Nanobody design against a DUF86 domain-containing protein

A helical aspartate, flanked by hydrophobic side chains, marked the site on this target, a DUF86 domain-containing protein from Methanosarcinales. All structures and binding changes here were predicted by a computational model, and none was observed.

Target sequence: MPKKRDINLFFADILEAIDKIKEYTHGMGYEEFIRDKKTQDAVVRNLEIIGEAAKNIPDDVKEKYPEVNWKAITGMRDKLIHEYFGVSNPIVWETIAGDIPAFEAQIKEILETGKNTEVKGTLKSLRQKAEALGLTEEDVEKEIKAHRRKNEIRGFGMGTL

Starting nanobody: QVQLQESGGGLVQAGGSLRLSCAASERSSSINVMGWFRQAPGREREFLAQITSILGVTYYAESVKDRTTISRDNAKNTVYLEMNNLNADDTGIYFCAAGSIGAGTGPEDYDYWGQGTQVTVSS

Folding the sequences together gives this model.
Amino acid sequence: MPKKRDINLFFADILEAIDKIKEYTHGMGYEEFIRDKKTQDAVVRNLEIIGEAAKNIPDDVKEKYPEVNWKAITGMRDKLIHEYFGVSNPIVWETIAGDIPAFEAQIKEILETGKNTEVKGTLKSLRQKAEALGLTEEDVEKEIKAHRRKNEIRGFGMGTL
Amino acid sequence: QVQLQESGGGLVQAGGSLRLSCAASERSSSINVMGWFRQAPGREREFLAQITSILGVTYYAESVKDRTTISRDNAKNTVYLEMNNLNADDTGIYFCAAGSIGAGTGPEDYDYWGQGTQVTVSS
Repeated sequence: MPKKRDINLFFADILEAIDKIKEYTHGMGYEEFIRDKKTQDAVVRNLEIIGEAAKNIPDDVKEKYPEVNWKAITGMRDKLIHEYFGVSNPIVWETIAGDIPAFEAQIKEILETGKNTEVKGTLKSLRQKAEALGLTEEDVEKEIKAHRRKNEIRGFGMGTL
Repeated sequence: QVQLQESGGGLVQAGGSLRLSCAASERSSSINVMGWFRQAPGREREFLAQITSILGVTYYAESVKDRTTISRDNAKNTVYLEMNNLNADDTGIYFCAAGSIGAGTGPEDYDYWGQGTQVTVSS
């Protein structure tokens, strides 16, 4: 059964959509963006994907990260819509220029902290077991490095799936 | 052209709370973040918190994150700082700032500054 402790699975779709937004707008300024309807539509679609992916994150997971503005993220569509004109290109641009980079940094910090907490918990368990078995500190360090390497592949969400 | 106006400073008792407001005179497409700094006597300006304009993504200095909340009312173009459990080390001038998202949280990353508001914590 998949372990609920692998938070990378919950953030994978969000990080992928952010990467697509960055790819589509690379080297682009605001004036170029407002003239490129195809890129506008692709960016808006990926912003909506971020909102939908955040909705699919379980509430008990969201409660572990109250620093994330889950209400704003899951309400992405409402944040992009101007009352009278539908999707607002200035708001979309502000979102991808400022909010999305800050959100990405926030997610990456969460994932980095999660790896450190998992390693510390593993260290404690291994030390307790090693004391019962009479193993050396070096033997414990070897097992921690192997465990960390396995989680590193999943922790970045960069696998070719 | 953007002007920032802080309010809510003054004398606060130790163990108490502060709530500061910062009203921005207008929206600008070059402003993606608003934040709070403070400067204690004899010290450099210290980053406290920031919030982004559309999604309200927050970031806090580690030294104050457990007792500080930044929030935003976009309809009023106003950002708030709440800080609890004040002590004498919290005495200083509190500045509102606005700018683009940059690599750091230093004063050089912010383009617009308020005049500052004095907060004095008494025992």

Residues are numbered sequentially along each chain, not by an antibody scheme. At the start, the binder's T52, I54 and L55 in CDR2 all hydrogen-bonded to that aspartate, D99, while its R27 in CDR1 formed a salt bridge with target E94. Each candidate mutated the working design, the best binder up to that point.

1. The first candidate changed S to K at position 28, I to L at 54 and L to F at 55. S28 had grazed target E94, I54 had covered target I91, E94, T95 and D99, and L55 had reached target I73, M76 and K79. These mutations were predicted to impair binding severely and were dropped. No reliable complex emerged, so poor fit of the reshaped CDR2 tip was only a possible cause.

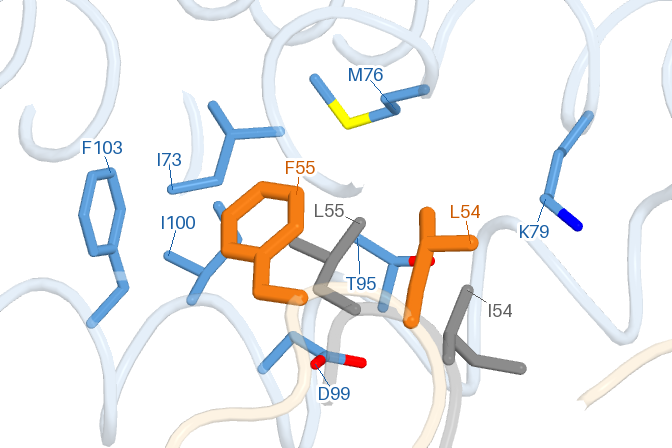
L55F and I54L near target M76, T95 and D99, with old side chains gray, new ones orange and target residues blue. The close-ups each come from a single predicted structure, whose polar contacts are dashed; the text follows the consensus of the predictions, so the two can differ.

2. Next came I to V at position 54, G to D at 56, A to G at 103 and T to V at 105. Beside I54, G56 had brushed target N69 and D99; the two CDR3 residues had no steady contact. The predicted binding call was a gain, and this became the working design. V54 kept target I91, E94 and the backbone bond to D99, although L55 lost target I73 and T95. Binder G102 gained a backbone hydrogen bond with target A97, perhaps because glycine at 103 let CDR3 settle closer.

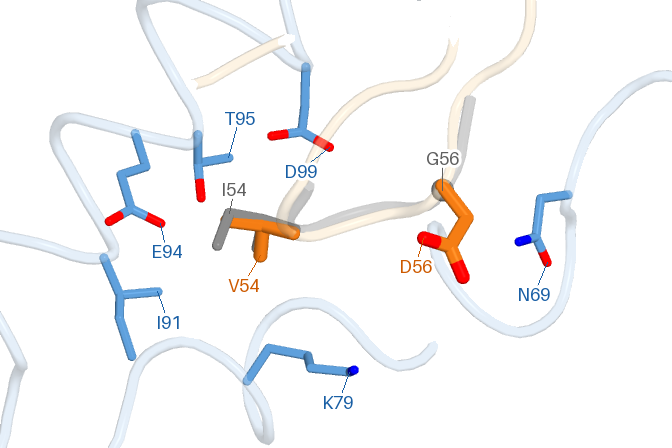
I54V and G56D near target N69, I91, E94 and D99.

3. This candidate changed N to T at position 32, Y to H at 59 and P to E at 107. N32 had rested on target E94, Y59 on target A105, Q106 and E109, and P107 on nothing consistently. The variant behaved as an improved binder in the model and was carried forward. T32 added target A97 and G98, and binder S53 gained a hydrogen bond to E94, while H59 only skimmed target E109. A closer fit around E94 may have outweighed the lost tyrosine contacts.

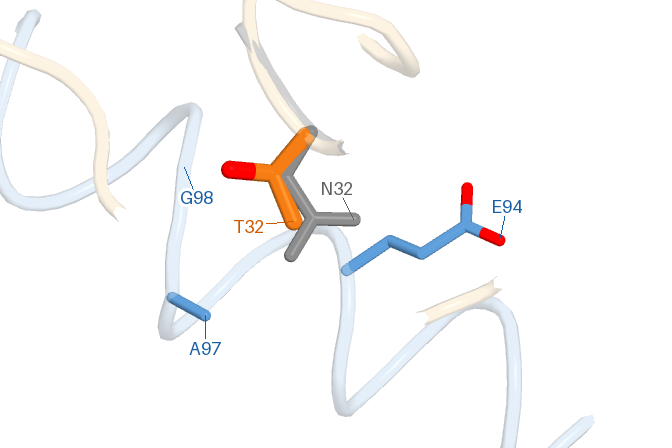
N32T beside target E94, A97 and G98.

4. S went to K at position 29, S to F at 100, and G to L at both 102 and 103. S29 had touched target Y30, S100 and G102 had met target A97, and G103 had grazed target A102. The set was predicted to weaken binding greatly and was discarded. Its placement was uncertain, but bulky CDR3 side chains plausibly kept the loop's backbone off the helix.

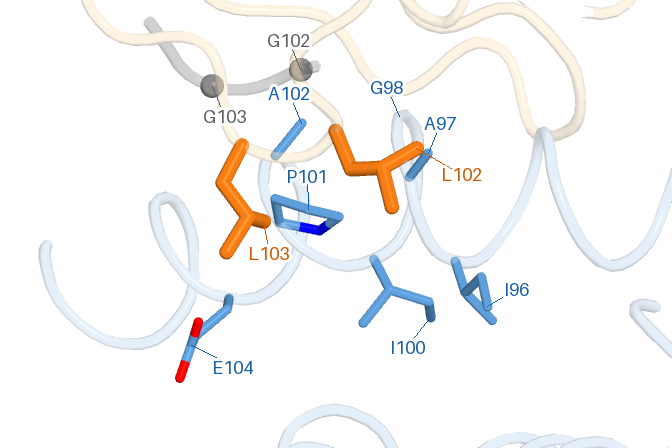
G102L and G103L overlaid on the earlier pose, near target A97, P101 and A102.

5. The mutations were R to K at position 27, T to N at 32 and G to L at 103. R27 had paired with target E94, T32 had covered target E94, A97 and G98, and G103 had brushed target A102. The computed call was a large loss, leaving the working design unchanged. L103 reached target P101, but K27 made no steady contact, N32 kept only G98, and binder S53 lost its hydrogen bond. The loosened hold on E94 probably mattered; lysine kept arginine's charge without its salt bridge.

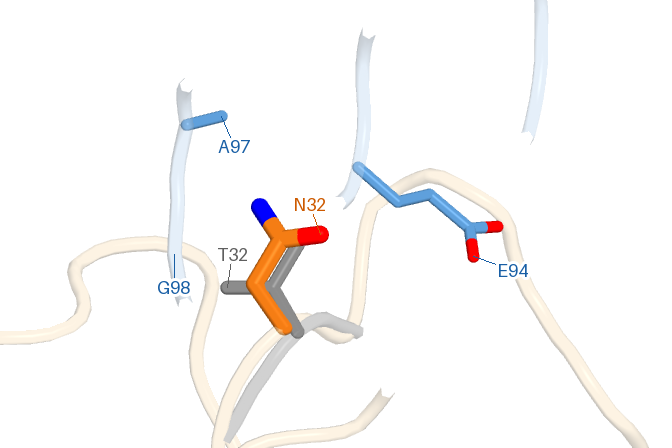
T32N near target E94, A97 and G98, with the old binder overlaid on the new pose.

6. Here T became H at position 32, T became R at 52 and L became Y at 55. T32 had lain by target E94, T52 had hydrogen-bonded to target D99, and L55 had contacted target A72, M76 and K79. The variant was modelled as a badly compromised binder and set aside. It had no dependable pose. Although arginine complements aspartate in charge, it may have been too long for so close an approach.

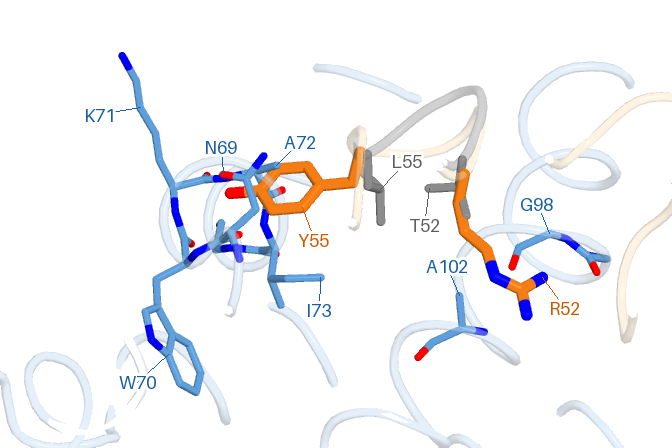
L55Y and T52R overlaid on the earlier pose, near target N69, A72 and G98.

7. This candidate took S to T at position 29, V to A at 54 and I to V at 101. S29 had touched target Y30, V54 target I91 and E94, and I101, lightly, target A97. These mutations were expected to impair binding sharply and were not kept. T29 met target P90 and V101 met target P101. A54 lost I91, and its backbone bonded to target K79 instead of D99, suggesting that alanine was too small to hold the loop in register.

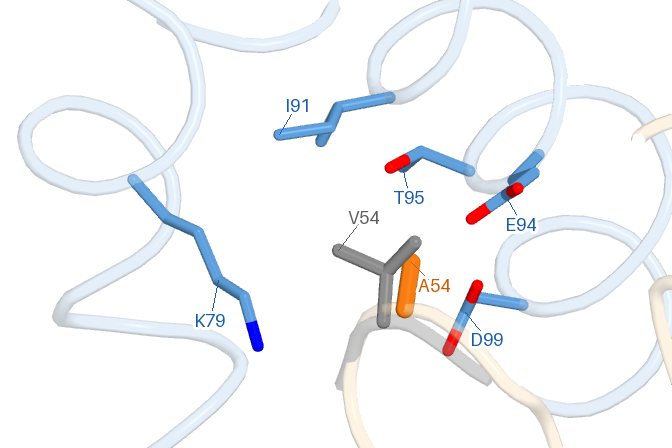
V54A among target K79, I91, E94, T95 and D99.

8. I changed to S at position 31, V to I at 57 and D to Y at 109. Only V57 had made steady contact, with target A102, F103 and Q106. The predicted call was a gain, making this the working design. I57 kept A102 and F103 and exchanged Q106 for target D99, while binder T32 lost target A97 and G98. The extra carbon may have filled the hydrophobic patch better, but S31 and Y109, though still out of steady contact, could have contributed.

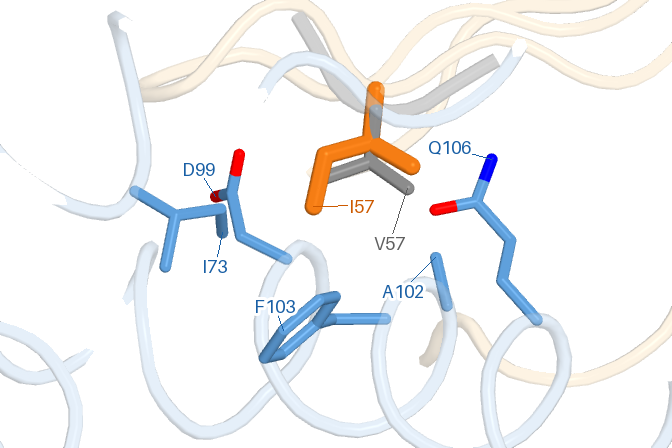
V57I beside target D99, A102, F103 and Q106.

9. The next set was S to N at position 28, V to R at 54 and L to F at 55. S28 had skimmed target E94, V54 had lain against target I91 and E94, and L55 against target A72, M76 and D99. The variant was predicted to be a far poorer binder and was dropped. The model could not place it convincingly; larger side chains may have displaced the backbone bonds to D99.

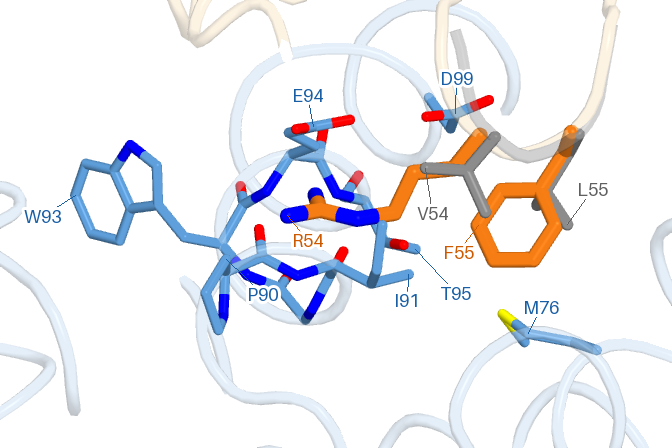
L55F and V54R overlaid on the earlier pose, near target M76, I91, E94 and D99.

10. L became P at position 55, and I became L at both 57 and 101. L55's backbone had bonded to target N69 and D99, I57 had covered target A102 and F103, and I101 had grazed target A97. Together they greatly impaired predicted binding and were rejected. No trustworthy pose resulted. Proline lacks a backbone NH, so it may have broken the bonding at 55.

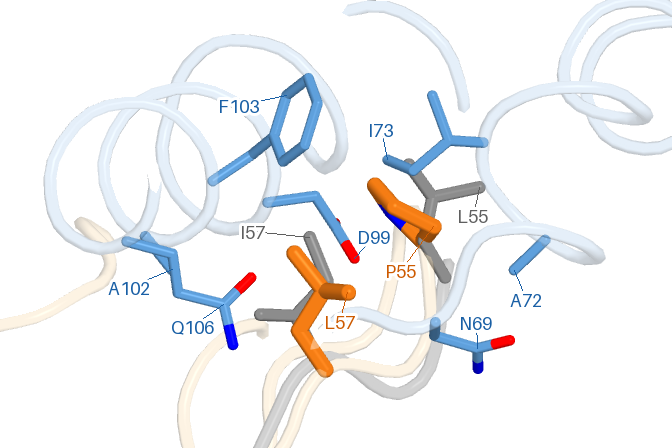
L55P and I57L overlaid on the earlier pose, near target N69, D99 and F103.

11. This candidate changed R to K at position 27, T to K at 52 and V to Y at 54. R27 had paired with target E94, T52 had bonded to target D99, and V54 had touched target I91. The modelled call was a heavy loss, so the working design stood. The complex was unresolved, although lysine and tyrosine could both have crowded the approach to D99.

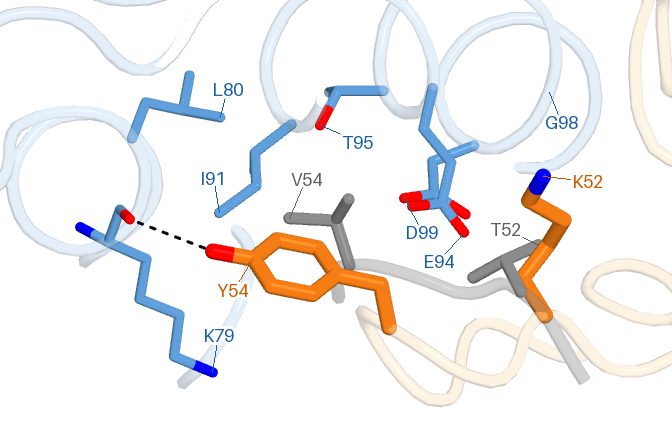
V54Y and T52K near target I91, E94, G98 and D99.

12. The mutations were S to T at position 53, V to Q at 54, I to F at 57 and G to F at 103. S53 had bonded to target E94, V54 and I57 had flanked target D99, and G103 had brushed target G98, P101, A102 and A105. In prediction, the variant behaved as a much weaker binder and was discarded. No credible pose emerged; every replacement was larger, so crowding was plausible.

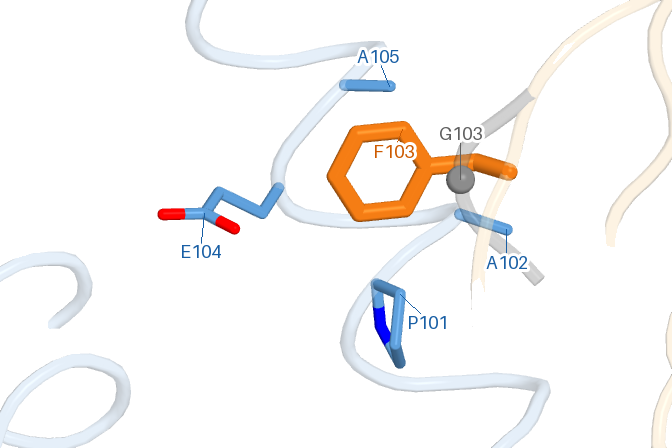
G103F overlaid on the earlier pose, near target P101, A102 and A105.

13. R went to D at position 27, S to L at 29, T to N at 52 and V to N at 54. R27 had paired with target E94, S29 had grazed target W93, and T52 and V54 had bonded to target D99. The set was predicted to damage binding severely and was dropped. Its pose was uncertain, but D27 would be expected to repel E94, and N54 to suit I91 poorly.

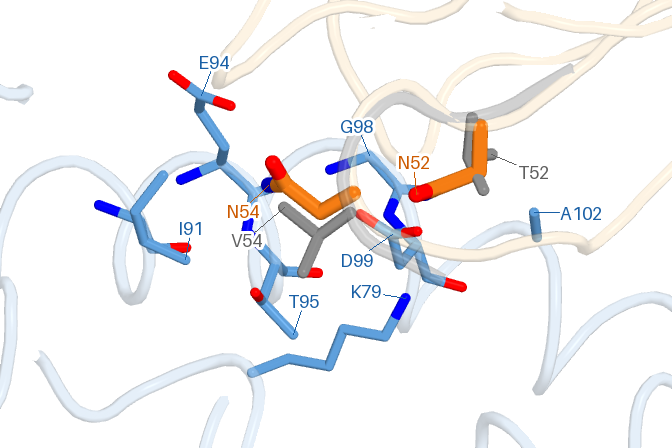
V54N and T52N overlaid on the earlier pose, near target I91, G98 and D99.

14. Here T became W at position 32, V became F at 54, L became M at 55 and I became P at 57. T32 had touched target E94, and the other three had surrounded target D99. The computed call was a large loss, and nothing was retained. With no reliable complex the cause stayed open, though hydrophobic character alone seemed insufficient in CDR2.

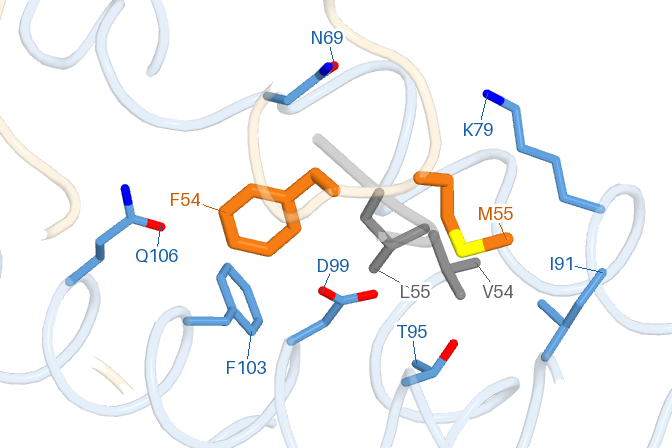
L55M and V54F near target N69, I91, D99 and F103.

15. S changed to Y at positions 28 and 100, and G to L at 102. The serines had lightly touched target E94 and A97 respectively, and G102 had bonded to A97's backbone. The variant was modelled as a severely compromised binder and was set aside. It found no settled placement, again consistent with little room between CDR3 and the helix.

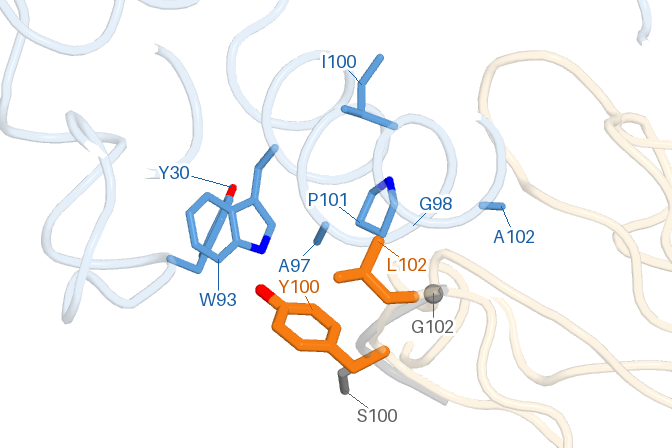
G102L and S100Y overlaid on the earlier pose, near target W93, A97 and P101.

16. This candidate changed T to Y at position 52, S to R at 53 and G to L at 103. T52 and S53 had hydrogen-bonded to target D99 and E94 respectively, and G103 had skimmed the target around P101. The mutations were predicted to impair binding greatly and were dropped. The pose was unreliable; losing both short hydroxyl side chains was a likely contributor.

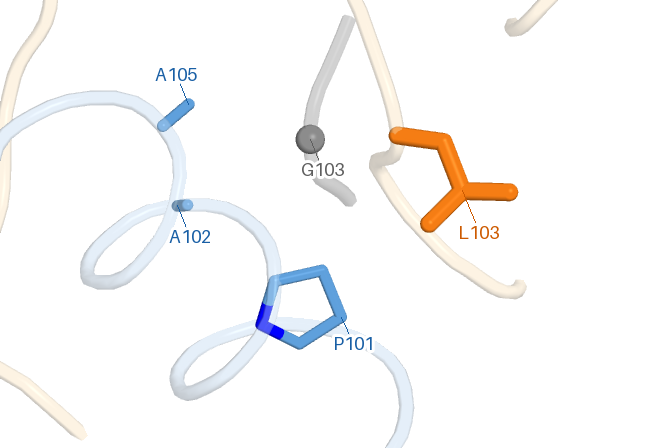
G103L overlaid on the earlier pose, near target P101, A102 and A105.

The best design was candidate 8, which also carried the mutations of candidates 2 and 3. It had a confidently modelled interface and was predicted to bind far better than the start.

Final sequence: QVQLQESGGGLVQAGGSLRLSCAASERSSSSTVMGWFRQAPGREREFLAQITSVLDITHYAESVKDRTTISRDNAKNTVYLEMNNLNADDTGIYFCAAGSIGGGVGEEYYDYWGQGTQVTVSS

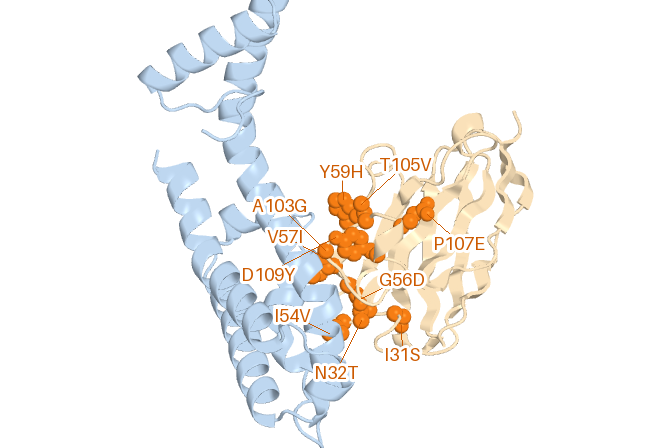
The final complex, with the target pale blue, the binder pale orange and side chains that differ from the start as orange spheres.

Because mutations always came in groups, individual preferences remained inferences. The predictions favored a compact CDR2 around target D99, with threonine at 52 and the backbones of 54 and 55 supplying hydrogen bonds. They favored aliphatic side chains alongside: valine at 54 against target I91, leucine at 55 against target A72 and M76, and isoleucine at 57 against target A102 and F103. Target E94 was best served by the binder's R27, T32 and S53. Backbone bonds from binder T58 to target Q106 and binder G102 to target A97 completed the interface, with glycine also favored at 103. The combinations to avoid were those that replaced R27, put aromatic or long charged residues at 52 to 55, shrank 54 to alanine, introduced proline into CDR2, or added bulk at binder positions 100, 102 and 103.